Scientist: The surface this nanobody covers on YyaC, a spore protease from Eubacteriales, is a patch of strands and loops near the start of the chain. Both chains are numbered sequentially, without an antibody numbering scheme.

The target is: MFNNREYISAADDNSRYLLSNSIKKHIIKKYTKYNDVVIFCIGTDRATGDSLGPLVGTKLTKMGVKNVIGTIDRPVHAINIEEKINQLYDCYNKPLVLAVDACLGIYNHIGSMSVWAGSLNPGAGISKKLRSIGDISITGIVNKWSTNGIVQLQSTRLSIVMNMSEIIADSIYDALINNNI

The starting nanobody is: QVQLQESGGGLVQAGGSLRLSCAASGRTSSLAAIGWFRQAPGKEREFVATVNWSDGSTVYADFVKGRFTLSRDNAKNMVYLQMNSLKPEDTAVYYCGAAEEVRIGFFRSLYDYWGQGTQVTVSS

A model of the two together, with the target as the first chain:
Amino acid sequence: MFNNREYISAADDNSRYLLSNSIKKHIIKKYTKYNDVVIFCIGTDRATGDSLGPLVGTKLTKMGVKNVIGTIDRPVHAINIEEKINQLYDCYNKPLVLAVDACLGIYNHIGSMSVWAGSLNPGAGISKKLRSIGDISITGIVNKWSTNGIVQLQSTRLSIVMNMSEIIADSIYDALINNNI
Amino acid sequence: QVQLQESGGGLVQAGGSLRLSCAASGRTSSLAAIGWFRQAPGKEREFVATVNWSDGSTVYADFVKGRFTLSRDNAKNMVYLQMNSLKPEDTAVYYCGAAEEVRIGFFRSLYDYWGQGTQVTVSS
Repeated sequence: MFNNREYISAADDNSRYLLSNSIKKHIIKKYTKYNDVVIFCIGTDRATGDSLGPLVGTKLTKMGVKNVIGTIDRPVHAINIEEKINQLYDCYNKPLVLAVDACLGIYNHIGSMSVWAGSLNPGAGISKKLRSIGDISITGIVNKWSTNGIVQLQSTRLSIVMNMSEIIADSIYDALINNNI
Repeated sequence: QVQLQESGGGLVQAGGSLRLSCAASGRTSSLAAIGWFRQAPGKEREFVATVNWSDGSTVYADFVKGRFTLSRDNAKNMVYLQMNSLKPEDTAVYYCGAAEEVRIGFFRSLYDYWGQGTQVTVSS
């Protein structure tokens, strides 16, 4: 079976509604199997392109969402991510995890967001539940990929990241309210 | 909607060579990367090499040490992994993967599409 990504452009006037509906559909499919929804936001403000996740987490926290991991002040990054995953499963019994992260892609996909049922884990989900994170994953494409990916993250226009972060945070919030979470 | 099919695996003596092929079909125009991964028994799947699908540039894992060369044929939607100077520790199932999105900060991309894998066995 194919795993086709559906992209929602941040430039679409309906992007918040479309993204929220996509998130709601994935949560509803899994809601009865989980006790809590936890938002797990990956990235740091060390580069504009890597700040998407922590900007979402910071905004959700300010909106009153309590189960948020990863903010500008307390980021989740490569050095601490295993510890943060362990803490998540220690603190929550049967959590439904919404993971948020920035990605790179083809030029025509810059500024697009996607939601999919799967983890942000390199290579596979089979033997990787200990290292995988996310029952539902939300990604935003902040720039074109090149072999100089670090430079691409550093040179990413903050306005693109800020705009996507606002839409993703609002869409998550809308989806949580509709599911009484 | 991308399908991947690997071929070219087999049994080879240490010091020998193999060439793996990955045929991509479907909507390949949306792909950012096609690459090779491997999984030895009892180990996690690990990155080997990837090509940027738009510009043809390549990235290799450190353990490759110039022994493997990745190439592509855009007209045929083919990716090749030439493996030289093979060692017993190269024994694994080799997977072709394709990604529409690439994540920096982890050693691997978010690969959406996978082939079924091809066995490479290197005897001493």

Colleague: The binder's CDR3 lies along the target's Cys103 and Leu104, while all three CDRs meet the target's Trp145. Every structure and outcome here is computed, and none is measured in an assay.

Scientist: What does T50R+E101M do? Thr50 in CDR2 rests on the target's Trp145. Glu101 in CDR3 forms a salt bridge with the target's Arg5 and hydrogen bonds with its Ser114 and Thr139.

Colleague: The pair is predicted to be severely damaging, and no reliable pose emerges. Methionine cannot replace the carboxylate's polar bonds, and arginine may crowd the tryptophan. Either could be responsible.

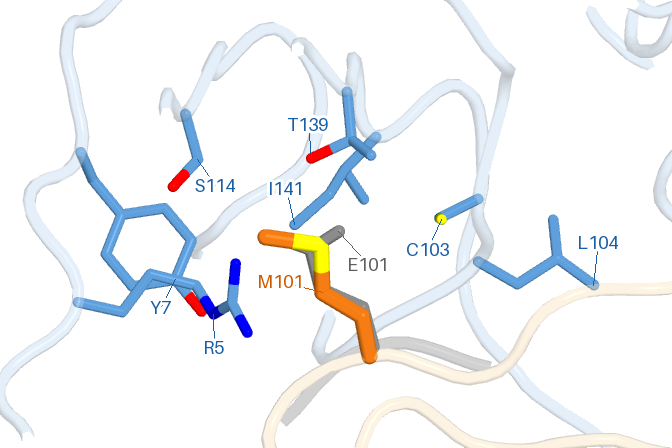
E101M near the target's Arg5, Ser114 and Thr139, with the old side chain gray, the new one orange and target residues blue. Each close-up shows one of several predicted models, with close polar atoms joined by dashes; a bond that most other predictions lack is treated as absent in the text.

Scientist: Next is E101R+V102D+I104G+D112T, all in CDR3. Glu101 and Asp112 pair with the target's Arg5, Val102 lies against its Trp145, and Ile104 against its Leu104 and Leu153.

Colleague: This scores far below the start, with no trustworthy placement. Reversing a charge beside Arg5 and stripping out hydrophobic side chains are both plausible causes.

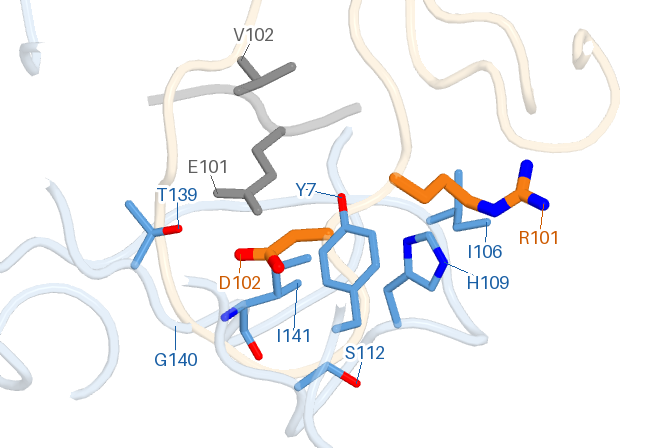
E101R and V102D, laid onto the earlier pose, near the target's Tyr7, His109 and Thr139.

Scientist: And E100S+V102T+G105T+S109T? Glu100 hydrogen-bonds to the target's Tyr7 and Val102 meets its Trp145, while Gly105 and Ser109 touch little.

Colleague: Predicted affinity is much lower, and the pose is uncertain. Serine may not reach Tyr7, and threonine brings a hydroxyl to a hydrophobic contact, but neither effect is isolated.

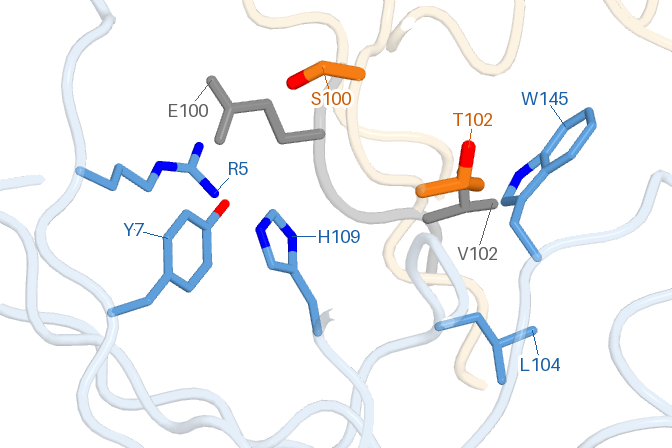
V102T and E100S with the target's Tyr7, Leu104 and Trp145.

Scientist: What about D55E+R108F? Neither Asp55 in CDR2 nor Arg108 in CDR3 has a lasting target contact.

Colleague: It is predicted to be beneficial and becomes the running best. Glu55 forms a salt bridge with the target's Lys144, probably thanks to its extra methylene. Phe108 settles against the target's Ser127, and the binder's Ser57 gains a hydrogen bond to the target's Thr147. Both substitutions may contribute.

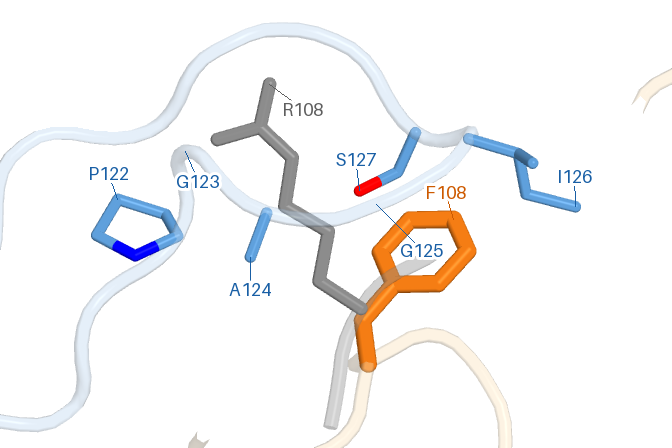
R108F beside the target's loop from Pro122 to Ser127.

Scientist: From there, V102L+G105A? Val102 touches the target's Trp145 and bonds backbone to backbone with its Leu104. Gly105 has no regular partner.

Colleague: That is expected to hurt. Leu102 keeps the same contacts and Ala105 adds none, so the contacts don't explain the decline.

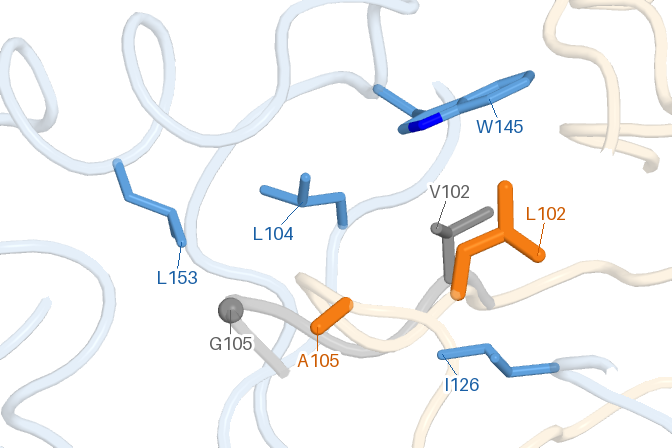
V102L and G105A with the target's Leu104, Trp145 and Leu153.

Scientist: How does V102I+I104L compare? Val102 is as before, and the binder's Ile104 leans on the target's Leu104.

Colleague: It is predicted to be neutral, so the running best stands. Ile102 preserves valine's contacts, and the new leucine also reaches the target's Gly149. Both sites seem to accept these similar hydrophobic shapes.

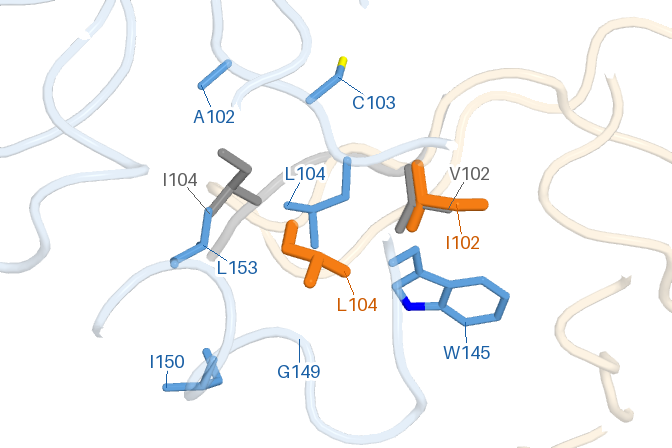
I104L and V102I with the target's Leu104, Trp145 and Gly149.

Scientist: Take S30D+E101D+D112G. Ser30 in CDR1 grazes the target's Ile106 and His109. Glu101 bonds to its Tyr7, Ser114 and Thr139, and shares its Arg5 with Asp112.

Colleague: The variant scores far below the running best and has no dependable pose. Aspartate at 101 keeps the charge but may lack the reach, though the other substitutions could also matter.

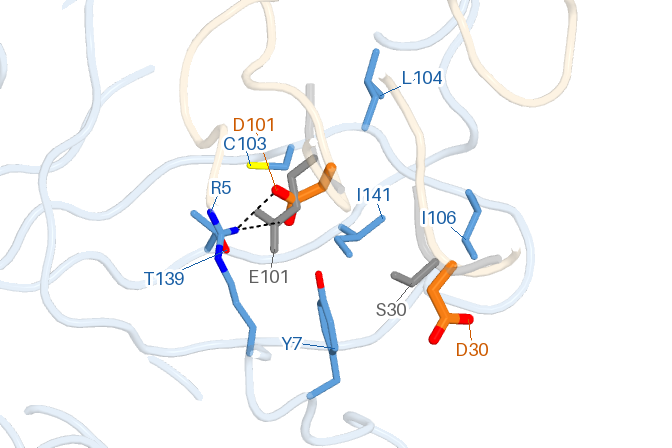
E101D and S30D with the target's Arg5, Tyr7, Ile106 and Thr139.

Scientist: What of A32L+F107L+F108M+S109D? Ala32 in CDR1 touches the target's Gly105, Phe107 its Ile42 and Ile81, and Phe108 its Ser127. Ser109 is free.

Colleague: These are predicted to be strongly deleterious, leaving the binding mode unresolved. Losing the aromatic rings may weaken CDR3's hydrophobic packing, but the blame can't be apportioned.

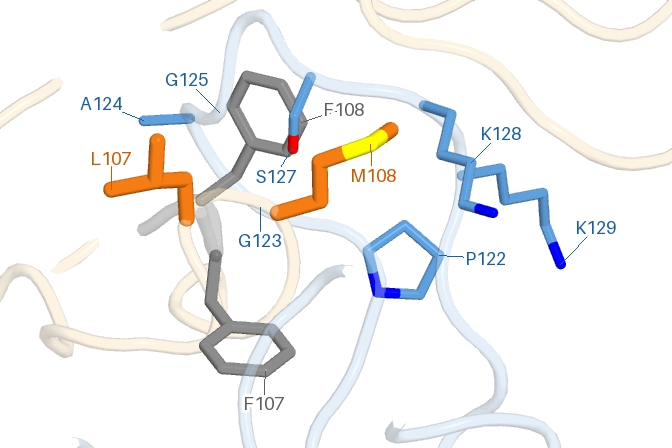
F108M and F107L near the target's Pro122, Ser127 and Lys128.

Scientist: And A32V+R103S+I104L? Ala32 meets the target's Gly105, Arg103 forms a salt bridge with its Asp101, and Ile104 contacts its Leu104.

Colleague: The set is predicted to be tolerated, with no gain, and isn't kept. Val32 extends to the target's Ile106 and Trp145, Ser103 hydrogen-bonds to its Asp101, and the leucine gains a backbone bond with its Ala102. Losses may offset this: the binder's Ser57 gives up its hydrogen bond, and its Phe106 leaves the target's Ala78.

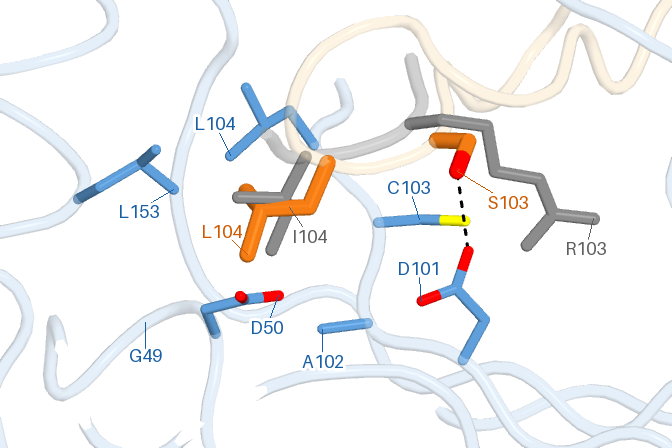
I104L and R103S with the target's Asp50, Asp101, Ala102 and Leu153.

Scientist: Now S57G+V102I+R103S+G105S. Ser57 in CDR2 bonds to the target's Thr147, Val102 touches its Trp145, Arg103 pairs with its Asp101, and Gly105 has no partner.

Colleague: Predicted affinity is higher, and this becomes the running best. Gly57 loses the hydrogen bond and Ile102 keeps valine's contacts, while Ser103 and Ser105 both hydrogen-bond to the target's Asp101. The binder's Ile104 gains a backbone bond to the target's Ala102, and its Phe106 trades Ala78 for Leu120 and Asn121. Small polar residues may let CDR3 sit closer, though no single substitution earns the credit.

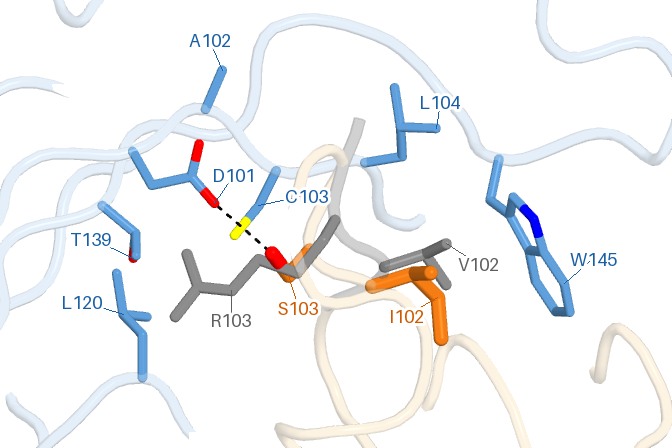
R103S and V102I with the target's Asp101, Leu104 and Trp145.

Scientist: On that background, what does A32V+I104L do? Ala32 touches the target's Gly105, and Ile104 lies along its Ala102, Cys103, Leu104 and Leu153.

Colleague: Predicted affinity is essentially unchanged, and the pair isn't adopted. Val32 again adds the target's Ile106 and Trp145, but the leucine exchanges Cys103 and Leu153 for Gly49, and the binder's Leu110 leaves the target's Trp116. Gains and losses may cancel.

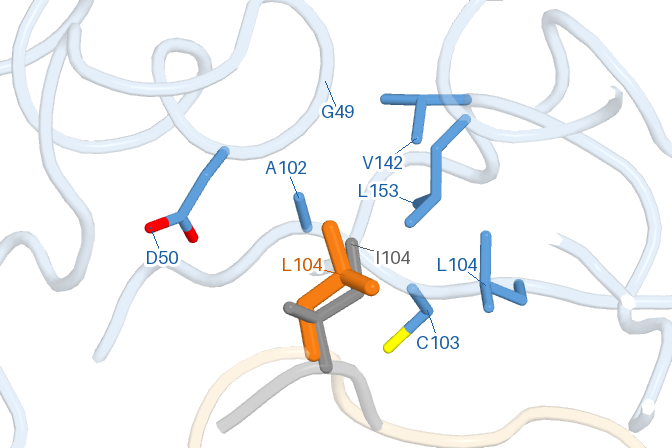
I104L with the target's Gly49, Ala102, Leu104 and Leu153.

Scientist: What about L31I+A32V+E55D? Leu31 in CDR1 brushes the target's Ile106, Ala32 meets its Gly105, and Glu55 pairs with its Lys144.

Colleague: It scores below the running best. Ile31 stays marginal and Val32 makes its wider contacts, but Asp55 loses the salt bridge. The shorter acid is the likeliest cause, which fits the earlier gain with glutamate.

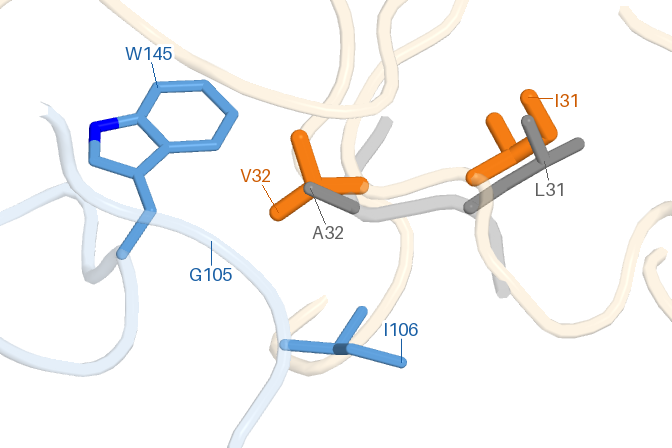
A32V and L31I with the target's Gly105, Ile106 and Trp145.

Scientist: And A33M+F108I? Ala33 in CDR1 sits against the target's Trp145, and Phe108 now touches both that residue and the target's Ile126.

Colleague: The pair is expected to hurt badly. Met33 still meets Trp145, but Ile108 abandons both partners for the target's Asn121. The binder's Phe106 also loses the target's Leu120, Asn121 and Pro122. The ring at 108 may help organize this stretch, although methionine's bulk could be the disturbance.

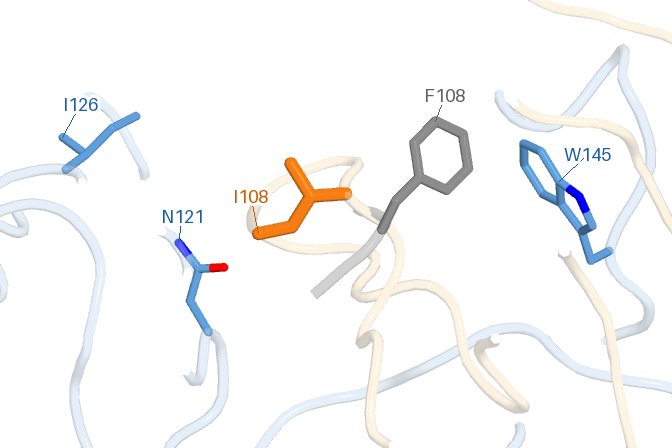
F108I with the target's Asn121, Ile126 and Trp145.

Scientist: Consider T50R+E100D+S109D. Thr50 now only skims the target's Trp145, Glu100 bonds to its Tyr7, and Ser109 to the backbone of its Asn121.

Colleague: Predicted affinity is far lower, without a credible pose. Asp100 may fall short of Tyr7, and Asp109 lacks serine's hydroxyl donor. T50R and S109D both appear in earlier poor variants, but never alone.

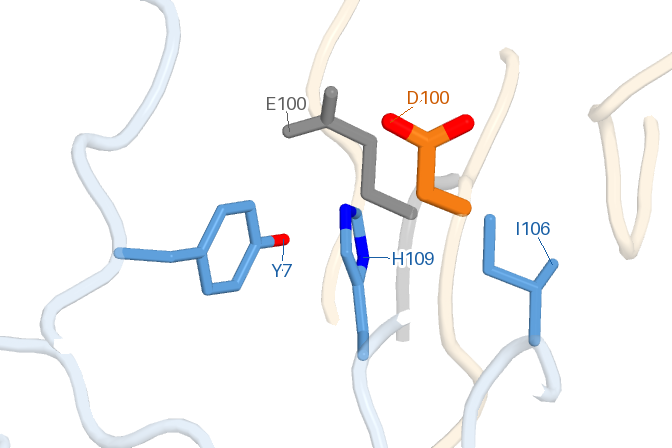
E100D with the target's Tyr7, Ile106 and His109.

Scientist: How about S30R+E100Y+I102L+F106L? Ser30 is peripheral, Glu100 bonds to the target's Tyr7, and Ile102 touches its Trp145. Phe106 nestles among its Ile42, Ile81, Leu120, Pro122, Leu130 and Ile133.

Colleague: This is predicted to be highly damaging, and no convincing complex forms. Leucine may underfill the hydrophobic pocket around 106, but the lost carboxylate at 100 or leucine at 102 could also contribute.

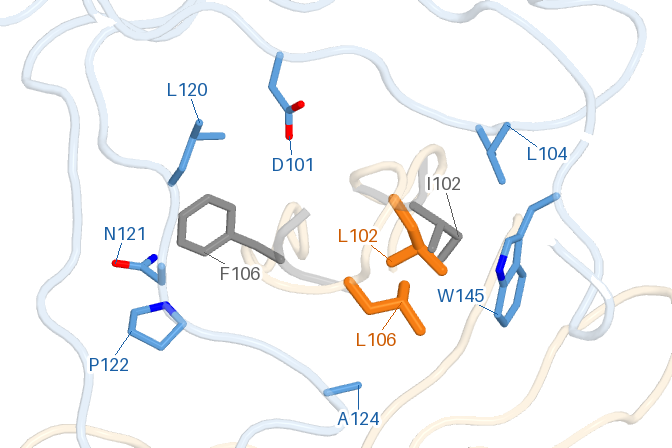
F106L and I102L with the target's Leu120, Pro122 and Trp145.

Scientist: And A33L+E101H? Ala33 touches the target's Trp145, while Glu101 engages its Arg5, Tyr7 and Thr139.

Colleague: They score far below the running best, with the binder's position undetermined. Histidine lacks the negative charge, and leucine may be too large beside Trp145.

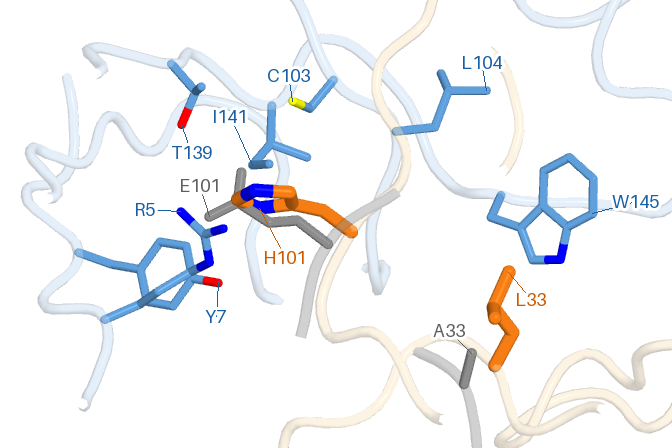
E101H and A33L with the target's Arg5, Tyr7, Thr139 and Trp145.

Scientist: What does T58I+E101D do? Thr58 in CDR2 lightly touches the target's Thr147, and Glu101 has those same partners.

Colleague: It is predicted to be strongly deleterious. Ile58 remains marginal. Asp101 keeps its bonds to the target's Arg5 and Tyr7 but loses Thr139, and the binder's Glu100 loses its own bond to Tyr7. This suggests that charge alone is insufficient and glutamate's length matters.

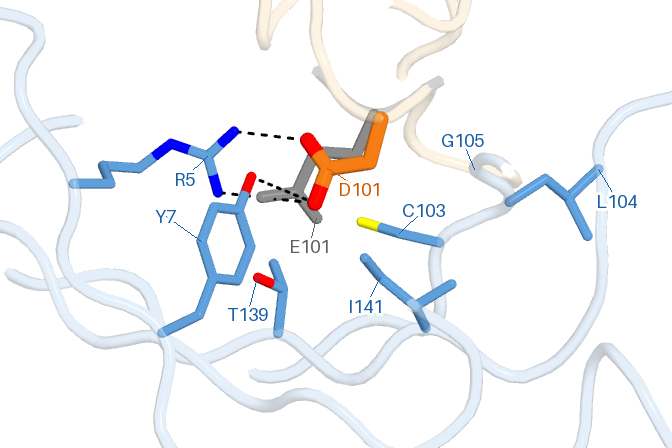
E101D with the target's Arg5, Tyr7, Thr139 and Ile141.

Scientist: What about A32V+I104L+D112A? Ala32 meets the target's Gly105, and Ile104 its strand at Ala102 and its Leu153. Asp112 hydrogen-bonds to the target's Asn3 and pairs with its Arg5.

Colleague: This round is predicted to be advantageous and gives a new running best. Val32 adds the target's Ile106 and Trp145, the leucine reaches its Asp50 while keeping Leu153, and the binder's Val59 meets Trp145. Ala112 only grazes the target. Since A32V+I104L alone is neutral on this background, D112A appears to make the difference, at least in their company. The contacts don't show why giving up a salt bridge helps.

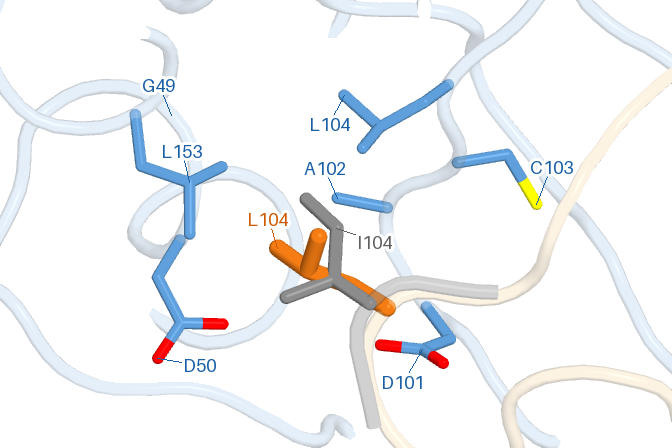
I104L with the target's Asp50, Ala102, Leu104 and Leu153.

Scientist: Which design is best overall?

Colleague: That one, carrying A32V+D55E+S57G+V102I+R103S+I104L+G105S+R108F+D112A. It scores far above the start, with a confidently modelled interface.

Its sequence is: QVQLQESGGGLVQAGGSLRLSCAASGRTSSLVAIGWFRQAPGKEREFVATVNWSEGGTVYADFVKGRFTLSRDNAKNMVYLQMNSLKPEDTAVYYCGAAEEISLSFFFSLYAYWGQGTQVTVSS

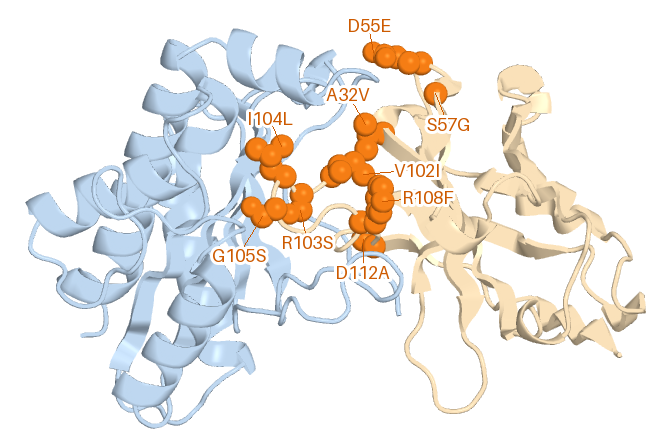
The final complex, with the target pale blue, the binder pale orange and side chains that differ from the start as orange spheres.

Scientist: So what does this target want from a binder?

Colleague: The predictions favor a CDR3 that pairs its backbone with the target's Ala102 and Leu104, using isoleucine or valine at binder position 102 and leucine or isoleucine at 104. Glutamate at 101 reaches the target's Tyr7, Ser114 and Thr139, and every variant replacing it or Glu100 fares far worse. Serines at 103 and 105 suit the target's Asp101. The binder's Phe106 fills the hydrophobic pocket, and its Phe108 rests on the target's Ile126.

Outside CDR3, they favor compact hydrophobic residues at binder positions 32 and 33 against the target's Trp145, and glutamate at 55 for its Lys144. The salt bridges from binder positions 103 and 112 appear dispensable.

The evidence against particular substitutions comes from combinations, so it is tentative. Still, the predictions argue for avoiding shorter acids at 55, 100 and 101, leucine at 102, bulk at 33, arginine at 50, aspartate at 109, and the loss of CDR3's aromatic rings.